# Designing a minibinder against TrbK

The binder covers a mostly helical surface of the entry exclusion lipoprotein TrbK from Succinatimonas hippei, where acidic and basic side chains lie among hydrophobic ones and short loops join the helices.

Target sequence: MKKSALIIILASLSLGTLSGCGDNAPELNNYNCTTEGLDSYRHQEGTEKEAFIQFKEQCEFKRLGSYSKEWKDTVGKLEWDCALVFDKEGNDKCIAAIKKARADLTAKYKAEANK

Starting binder, 94 residues: DDEEDDLDEEEANEILAEAIEELKEVIEAEEEKDEEDVIEDLKKAAKSLIKKAKKNNVDKKIVIKYIGGLVLDGVDMDDIRLAALEIMSELRDN

Computed backbone of the complex, before any changes:
Amino acid sequence: MKKSALIIILASLSLGTLSGCGDNAPELNNYNCTTEGLDSYRHQEGTEKEAFIQFKEQCEFKRLGSYSKEWKDTVGKLEWDCALVFDKEGNDKCIAAIKKARADLTAKYKAEANK
Amino acid sequence: DDEEDDLDEEEANEILAEAIEELKEVIEAEEEKDEEDVIEDLKKAAKSLIKKAKKNNVDKKIVIKYIGGLVLDGVDMDDIRLAALEIMSELRDN
């Protein structure tokens, strides 16, 4: 227990002090780690490729946005189900469901970030 | 043969091996290229693989399932995974 707490503290300090995303990086939260948030940061003027990759890796490490359990359990499940659909009507429906689930979670996370 | 010639995934892979390796190379290049370029390369590789499957009487359901598995296992970016699923939907019309 003490060893685990020490390891967690050291990892947190390292992440906080590194701040490898630069001055233009968005806040590390669920919304900015969605596909929409990542795409916005990637195409923002002045964003260097290395800074974007580091931000994306932080999203993944912290399991935020599109890397969250909630996203994987909904959007991700729909993706795997959709990969097994072989008729056009079924495919169109499952792709629409994926797009809707992504949009709904992104809107949810955006509302949470604006609190 | 009864109703259809069922090729398993191993037999299909052997027939289509070169085209499958091209698809894997596109997936491996994900972080080295712009997302638009990766999506375009995925579309080309998947179309080539489906064309070869048709010419060799390989069931495209087997090929599409295989493509889906490779993409969902190997691609990290959600936009690229969605684009690949859309590509598979388009390829069914061929």
């Amino acid at each position: 227990m003490k060893k685990s707490a020490l390891i967690i503290i050291l990892a947190s300090l390292s992440l906080g002090t590194l701040s490898g995303c630069g001055d233009n990086a968005p806040e590390l939260n669920n919304y900015n780690c969605t596909t929409e948030g990542l795409d916005s940061y990637r195409h923002q003027e002045g964003t260097e490729k290395e800074a974007f990759i580091q931000f994306k890796e932080q999203c993944e490490f912290k399991r935020l946005g599109s890397y969250s359990k909630e996203w994987k359990d909904t959007v991700g499940k729909l993706e795997w189900d959709c990969a097994l659909v072989f008729d056009k009507e079924g495919n169109d429906k499952c792709i629409a469901a994926i797009k809707k689930a992504r949009a709904d979670l992104t809107a949810k996370y955006k509302a949470e970030a604006n609190k | 043969d009864d109703e259809e010639d069922d090729l398993d995934e191993e037999e299909a892979n052997e027939i289509l091996a070169e085209a499958i390796e091209e698809l894997k190379e596109v997936i491996e290049a994900e972080e080295e290229k712009d997302e638009e370029d990766v999506i375009e390369d995925l579309k080309k590789a998947a179309k080539s693989l489906i064309k070869k499957a048709k010419k060799n009487n390989v069931d495209k359901k087997i090929v599409i399932k295989y493509i889906g598995g490779l993409v969902l296992d190997g691609v990290d970016m959600d936009d690229i995974r969605l684009a690949a699923l859309e590509i598979m939907s388009e390829l069914r019309d061929n």

Every structure and every effect on binding described here comes from a computational model, not from measurement. Each step makes one mutation in the working design, the best binder so far, and is compared with it.

## Step 1: Asp93 to Gln

Asp93, at the end of binder helix 5, rests against target Lys88. Computationally, the binder carrying Gln93 binds comparably to the working design, which stays as it is. Gln keeps the Lys88 contact, and small gains and losses elsewhere may cancel out.

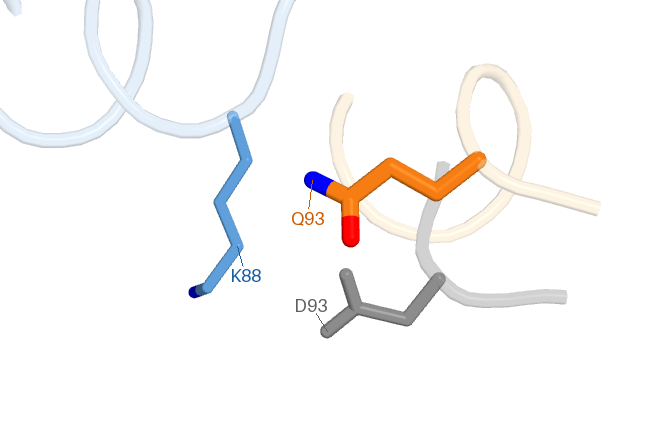
Asp93 to Gln beside target Lys88, with the old side chain gray, the new one orange and target residues blue. Only one of the repeated predictions is pictured each time, with dashes for its possible hydrogen bonds; the description keeps to bonds found in a majority of the models.

## Step 2: Leu82 to Phe

Leu82 in helix 5 sits against target Ile98, Lys99 and Arg102. The modeled Phe appears to impair binding and is dropped. The model cannot place this variant reliably, but a rigid ring may be too bulky for the site.

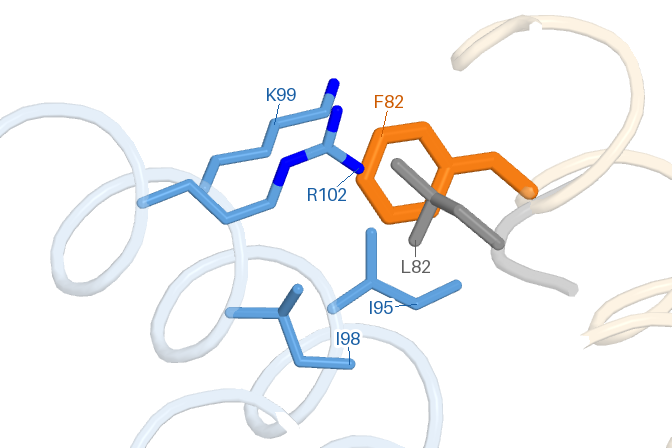
Leu82 to Phe with target Ile95, Ile98, Lys99 and Arg102.

## Step 3: Glu86 to Lys

Glu86 in helix 5 touches target Ile95 and forms a salt bridge with Lys99. Given Lys here, the binder is predicted to bind worse, so Glu stays. No dependable pose emerges, though the charge reversal would replace attraction to Lys99 with repulsion.

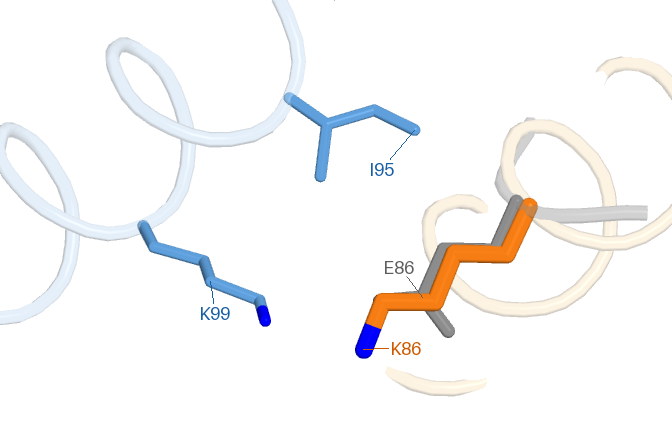
Glu86 to Lys with target Ile95 and Lys99.

## Step 4: Glu32 to Tyr

Glu32 in helix 2 has no steady contact with the target. Taken on its own, Tyr32 appears to disfavor binding in the model and is not kept. Its pose is uncertain, and the contacts do not explain the result.

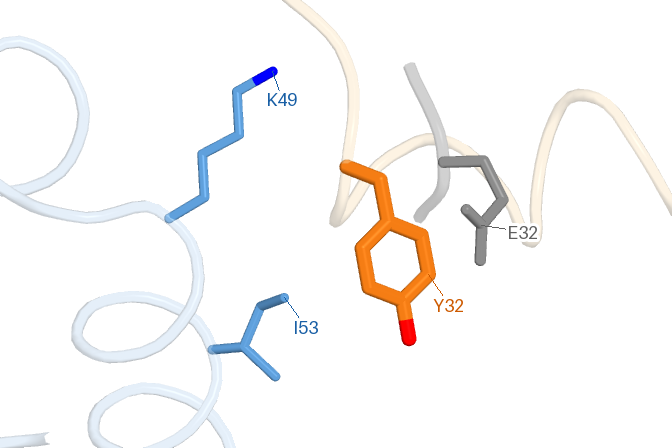
Glu32 to Tyr with target Lys49 and Ile53.

## Step 5: Leu82 to Gln

This mutation puts a polar amide where Leu82 meets target Ile98, Lys99 and Arg102. Computationally, the variant binds less well than the working design, and Leu remains. The placement is again unreliable. Together with Phe, this suggests that the site prefers a medium-sized aliphatic side chain.

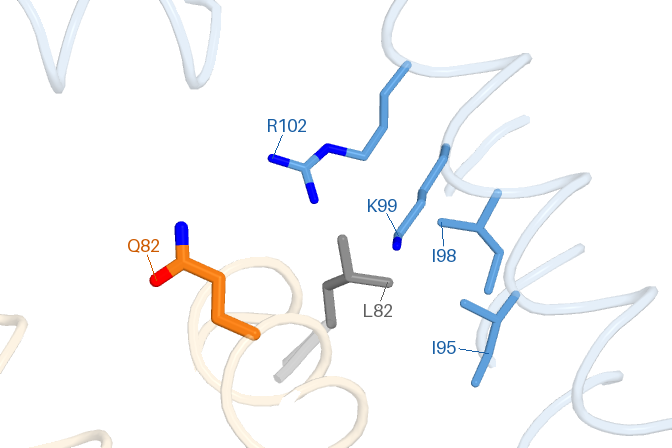
Leu82 to Gln, laid onto the earlier pose, with target Ile95, Ile98, Lys99 and Arg102.

## Step 6: Arg92 to Lys

Arg92 in helix 5 lies along the target's Phe86, Asp87 and Lys88. In the model, Lys appears to enhance binding, and it joins the working design. It hydrogen bonds to Asn91 and to the backbone of Cys82 and Val85, while touching Val85 and Phe86. Its compact ammonium group probably fits among the carbonyls at this helix end better than the broad guanidinium does.

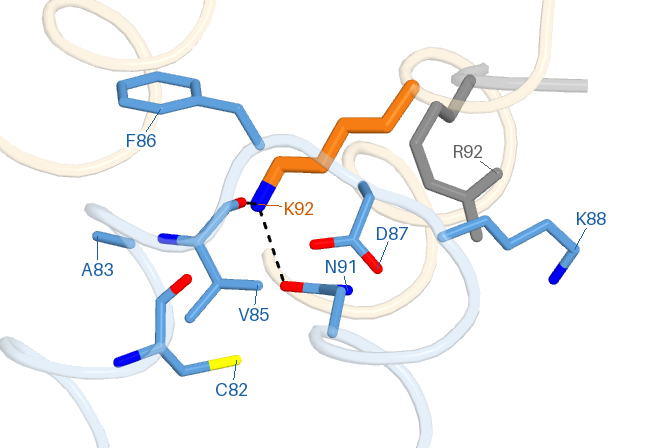
Arg92 to Lys with target Cys82, Ala83, Val85, Phe86, Asp87, Lys88 and Asn91.

## Step 7: Asp93 to Gln, beside Lys92

Asp93 still touches target Lys88 but now follows Lys92 in the binder. Given Gln93, this binder is expected to bind far better, and the mutation is carried forward. Gln keeps the Lys88 contact and adds a hydrogen bond to the backbone of target Phe86. The same mutation is predicted to be neutral beside Arg92, so Lys92 may position the helix end to let the amide reach the loop.

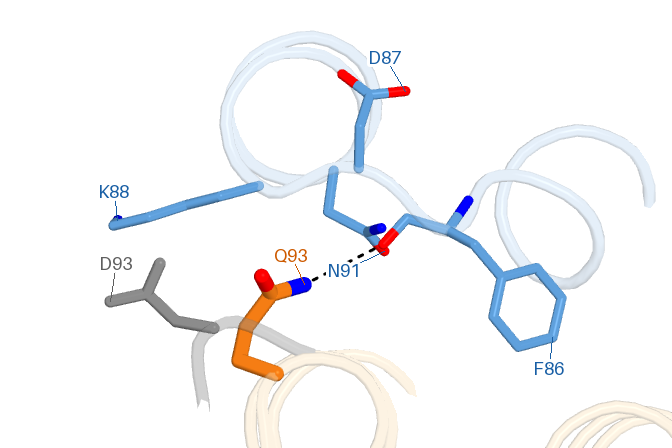
Asp93 to Gln with target Phe86, Asp87, Lys88 and Asn91.

## Step 8: Asp78 to Ala

Asp78, early in helix 5, touches target Thr35, hydrogen bonds to Trp71 and forms a salt bridge with Arg102, though it also sits near the like-charged Glu79. On its own, Ala is predicted to disfavor binding strongly and is discarded. Only the Thr35 contact survives. Losing the polar bonds seems to cost much more than relieving the repulsion gains.

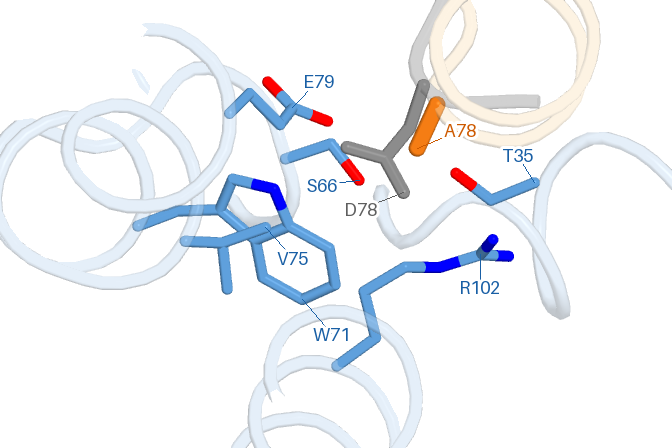
Asp78 to Ala with target Thr35, Trp71, Glu79 and Arg102.

## Step 9: Arg81 to Glu

Arg81 in helix 5 lies against target Glu79 and forms a salt bridge with it. Computationally, the Glu81 binder fares far worse than the working design, which keeps Arg. The pose is unresolved, but an acid here would probably repel the target's Glu79.

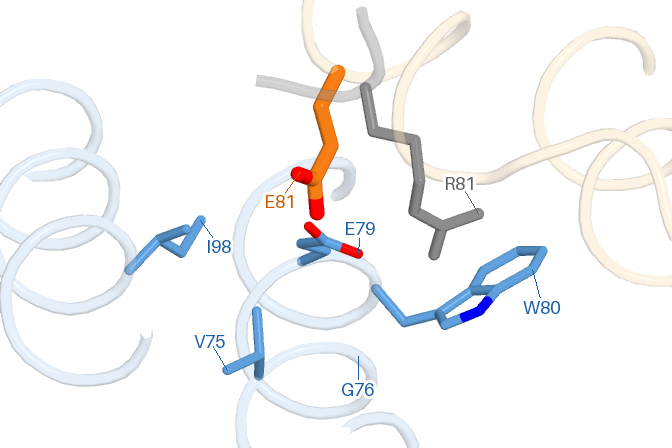
Arg81 to Glu, laid onto the earlier pose, with target Val75, Gly76, Glu79, Trp80 and Ile98.

## Step 10: Asp78 to Ser

A small hydroxyl replaces the carboxylate that bonds to target Trp71 and Arg102. The modeled Ser appears to impair binding severely and is not adopted. It hydrogen bonds to Arg102 but loses Trp71, and a neutral group seems a poor substitute for the salt bridge.

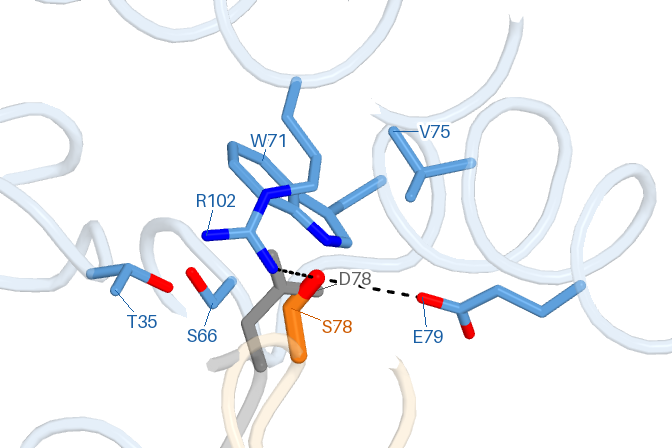
Asp78 to Ser with target Thr35, Trp71, Glu79 and Arg102.

## Step 11: Asp78 to Leu

Leu has a branched shape like that of Asp78, which contacts target Thr35, Trp71 and Arg102, but it is nonpolar. With Leu, the binder is predicted to bind far worse, so Asp stays. The model finds no trustworthy arrangement. Shape alone is probably insufficient here.

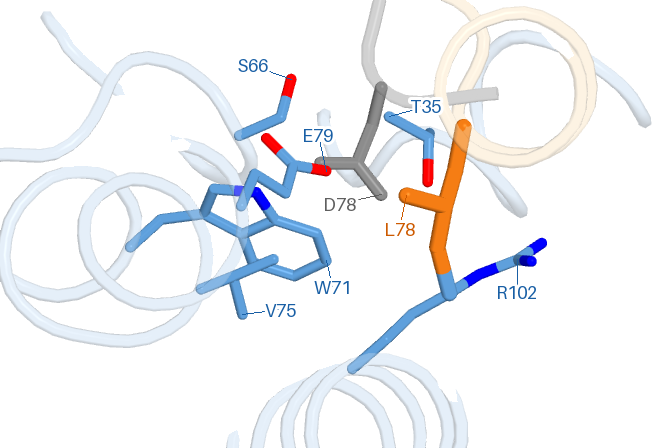
Asp78 to Leu with target Thr35, Trp71, Glu79 and Arg102.

## Step 12: Asp76 to Arg

Asp76, in the loop between binder helices 4 and 5, touches target Tyr67 and lies close to the like-charged Glu60. Taken alone, Arg appears to favor binding in the model, and it enters the working design. It forms a salt bridge with Glu60, and its backbone hydrogen bonds to Tyr67. Turning repulsion into attraction is the likely benefit.

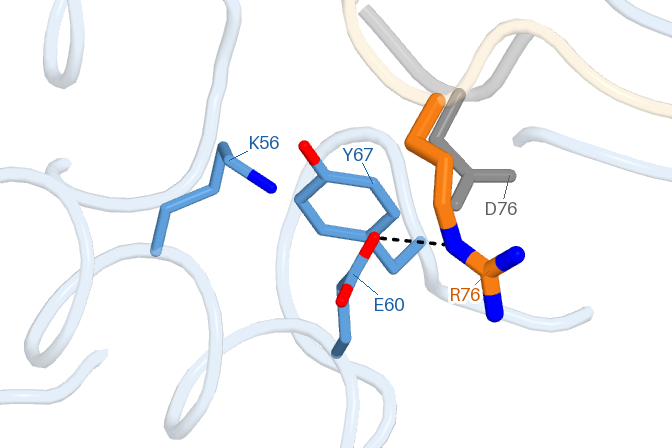
Asp76 to Arg with target Lys56, Glu60 and Tyr67.

## Step 13: Ile20 to Val

Ile20 in helix 2 makes no lasting target contact. Computationally, the Val20 binder matches the working design, which keeps Ile. Val makes no lasting contact either, so the missing methylene probably matters little to the interface.

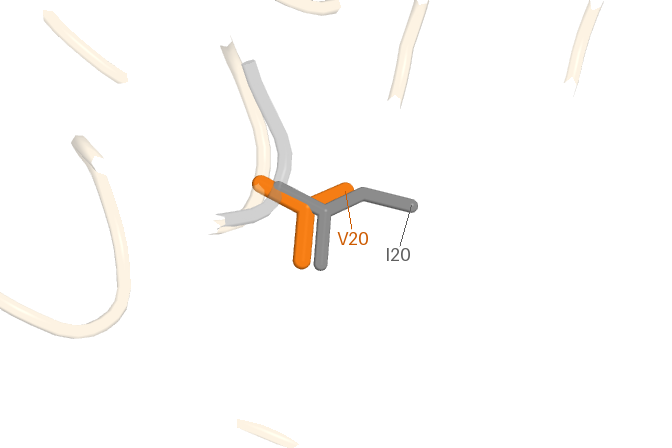
Ile20 to Val, with no target residue close enough to draw.

## Step 14: Arg76 to Val

Arg76 pairs with target Glu60 and bonds through its backbone to Tyr67. The modeled Val appears to impair binding greatly and is set aside. It touches both residues but forms neither bond, and the salt bridge from binder Glu31 to target Lys56 also disappears. Nonpolar contact seems unable to replace the charge pairing.

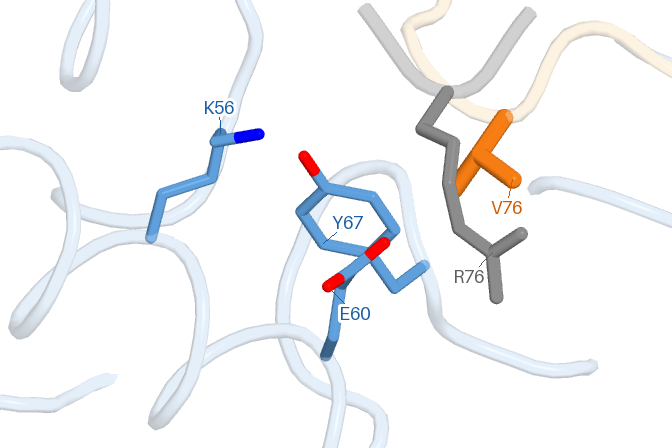
Arg76 to Val with target Lys56, Glu60 and Tyr67.

## Step 15: Leu72 to Pro

Leu72 in helix 4 nestles against target Glu79 and Trp80. Given Pro, the binder is expected to bind much worse, so Leu is retained. No reliable pose results. Proline lacks a backbone NH and may distort the helix, besides offering less surface to Trp80.

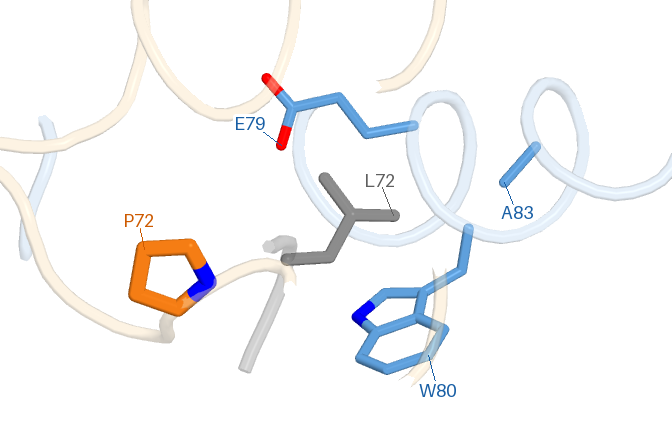
Leu72 to Pro, laid onto the earlier pose, with target Glu79, Trp80 and Ala83.

## Step 16: Asp78 to Trp

A large aromatic ring replaces Asp78 and its bonds to target Trp71 and Arg102. By itself, Trp is predicted to disfavor binding strongly and is dropped. It leans on Arg102 and bonds to it through the backbone, while contacts around binder residues 30 to 35 rearrange. Like Ala, Ser and Leu, it lacks the carboxylate, which is the likely common cause.

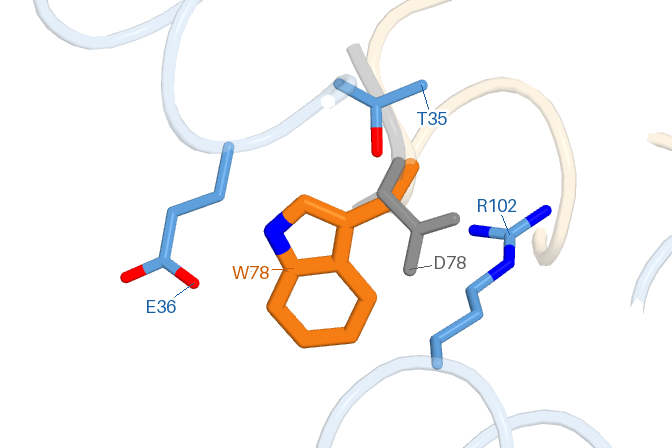
Asp78 to Trp, with the old binder laid onto the new pose, near target Thr35, Glu36 and Arg102.

## Step 17: Glu32 to Arg

In the current working design, the backbone of Glu32 hydrogen bonds to target Lys49. Computationally, the Arg32 binder compares unfavorably, and Glu stays. Arg only grazes Lys49. Both Arg and Tyr remove a negative charge that may help near this lysine, but the contacts do not establish that.

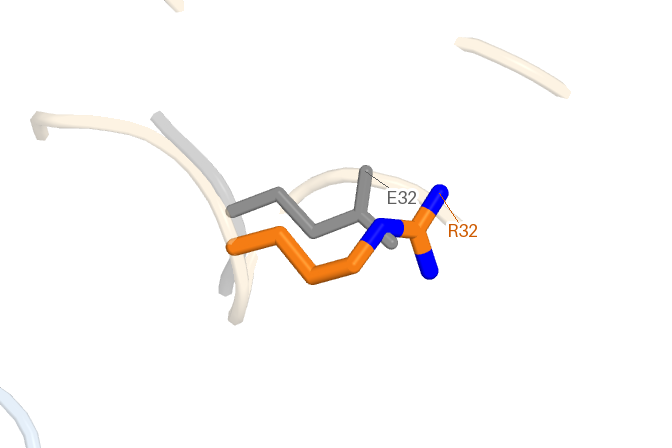
Glu32 to Arg, with no target residue close enough to draw.

## Step 18: Lys65 to Met

Lys65 in helix 4 lies across target Leu84 and Phe86. The modeled Met appears to leave binding about the same, so the working design keeps Lys. Met touches the same residues, suggesting that the long nonpolar stretch matters more than the charge.

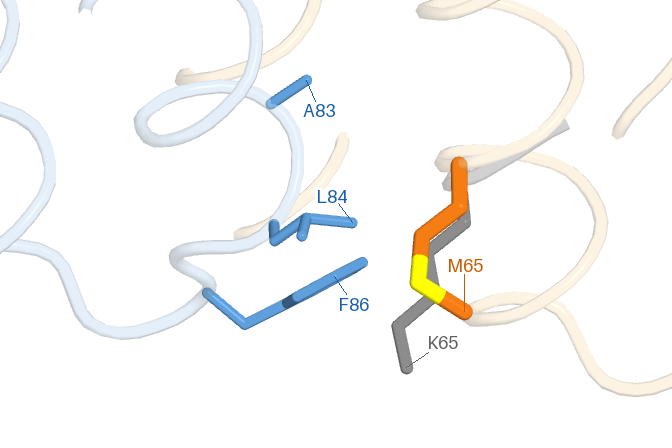
Lys65 to Met with target Ala83, Leu84 and Phe86.

## Step 19: Arg76 to Leu

Leu replaces the Arg that pairs with target Glu60 and bonds through its backbone to Tyr67. With this mutation the binder is predicted to bind far worse, and Arg remains. The pose is uncertain, but Leu, like Val, has no charge to offer Glu60.

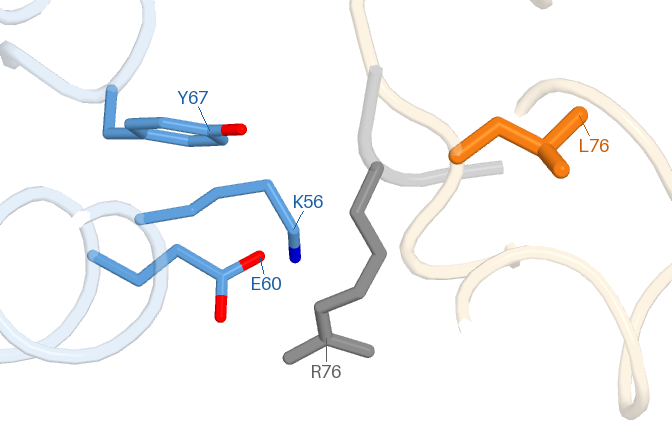
Arg76 to Leu, laid onto the earlier pose, with target Lys56, Glu60 and Tyr67.

## The resulting design

The best design carries Asp76 to Arg, Arg92 to Lys and Asp93 to Gln. It is predicted to bind far better than the starting binder, and its interface is modeled with confidence. In this model Gln93 touches target Lys88, but its hydrogen bond to Phe86 is absent, so that bond is a tentative explanation.

Final sequence: DDEEDDLDEEEANEILAEAIEELKEVIEAEEEKDEEDVIEDLKKAAKSLIKKAKKNNVDKKIVIKYIGGLVLDGVRMDDIRLAALEIMSELKQN

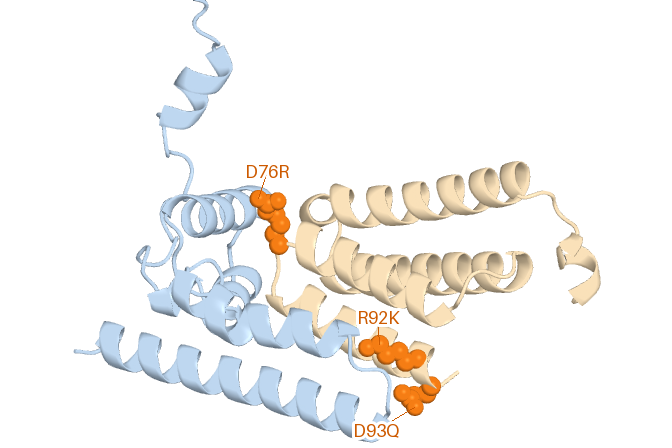
The final complex, with the target pale blue, the binder pale orange and the side chains that differ from the start as orange spheres.

## What TrbK wants from a binder

The predictions favor an interface carried by binder helix 5 and the loop before it, with charges matched to the target: Arg76 for target Glu60, Asp78 for Trp71 and Arg102, Arg81 for Glu79, and Glu86 for Lys99. At the helix end they favor Lys92 against the target backbone, together with Gln93, which helps beside Lys92 but not beside Arg92.

For nonpolar contact, they favor Leu82 against the stems of target Lys99 and Arg102, and Leu72 against Trp80. Binder position 65 accepts either Lys or Met over target Leu84 and Phe86, and position 20 accepts Ile or Val.

The models argue against uncharged residues at binder position 78, nonpolar ones at 76, charge reversals at 81 and 86, Phe or Gln at 82, and Pro at 72. They also prefer Glu32 to Tyr or Arg, for less clear reasons.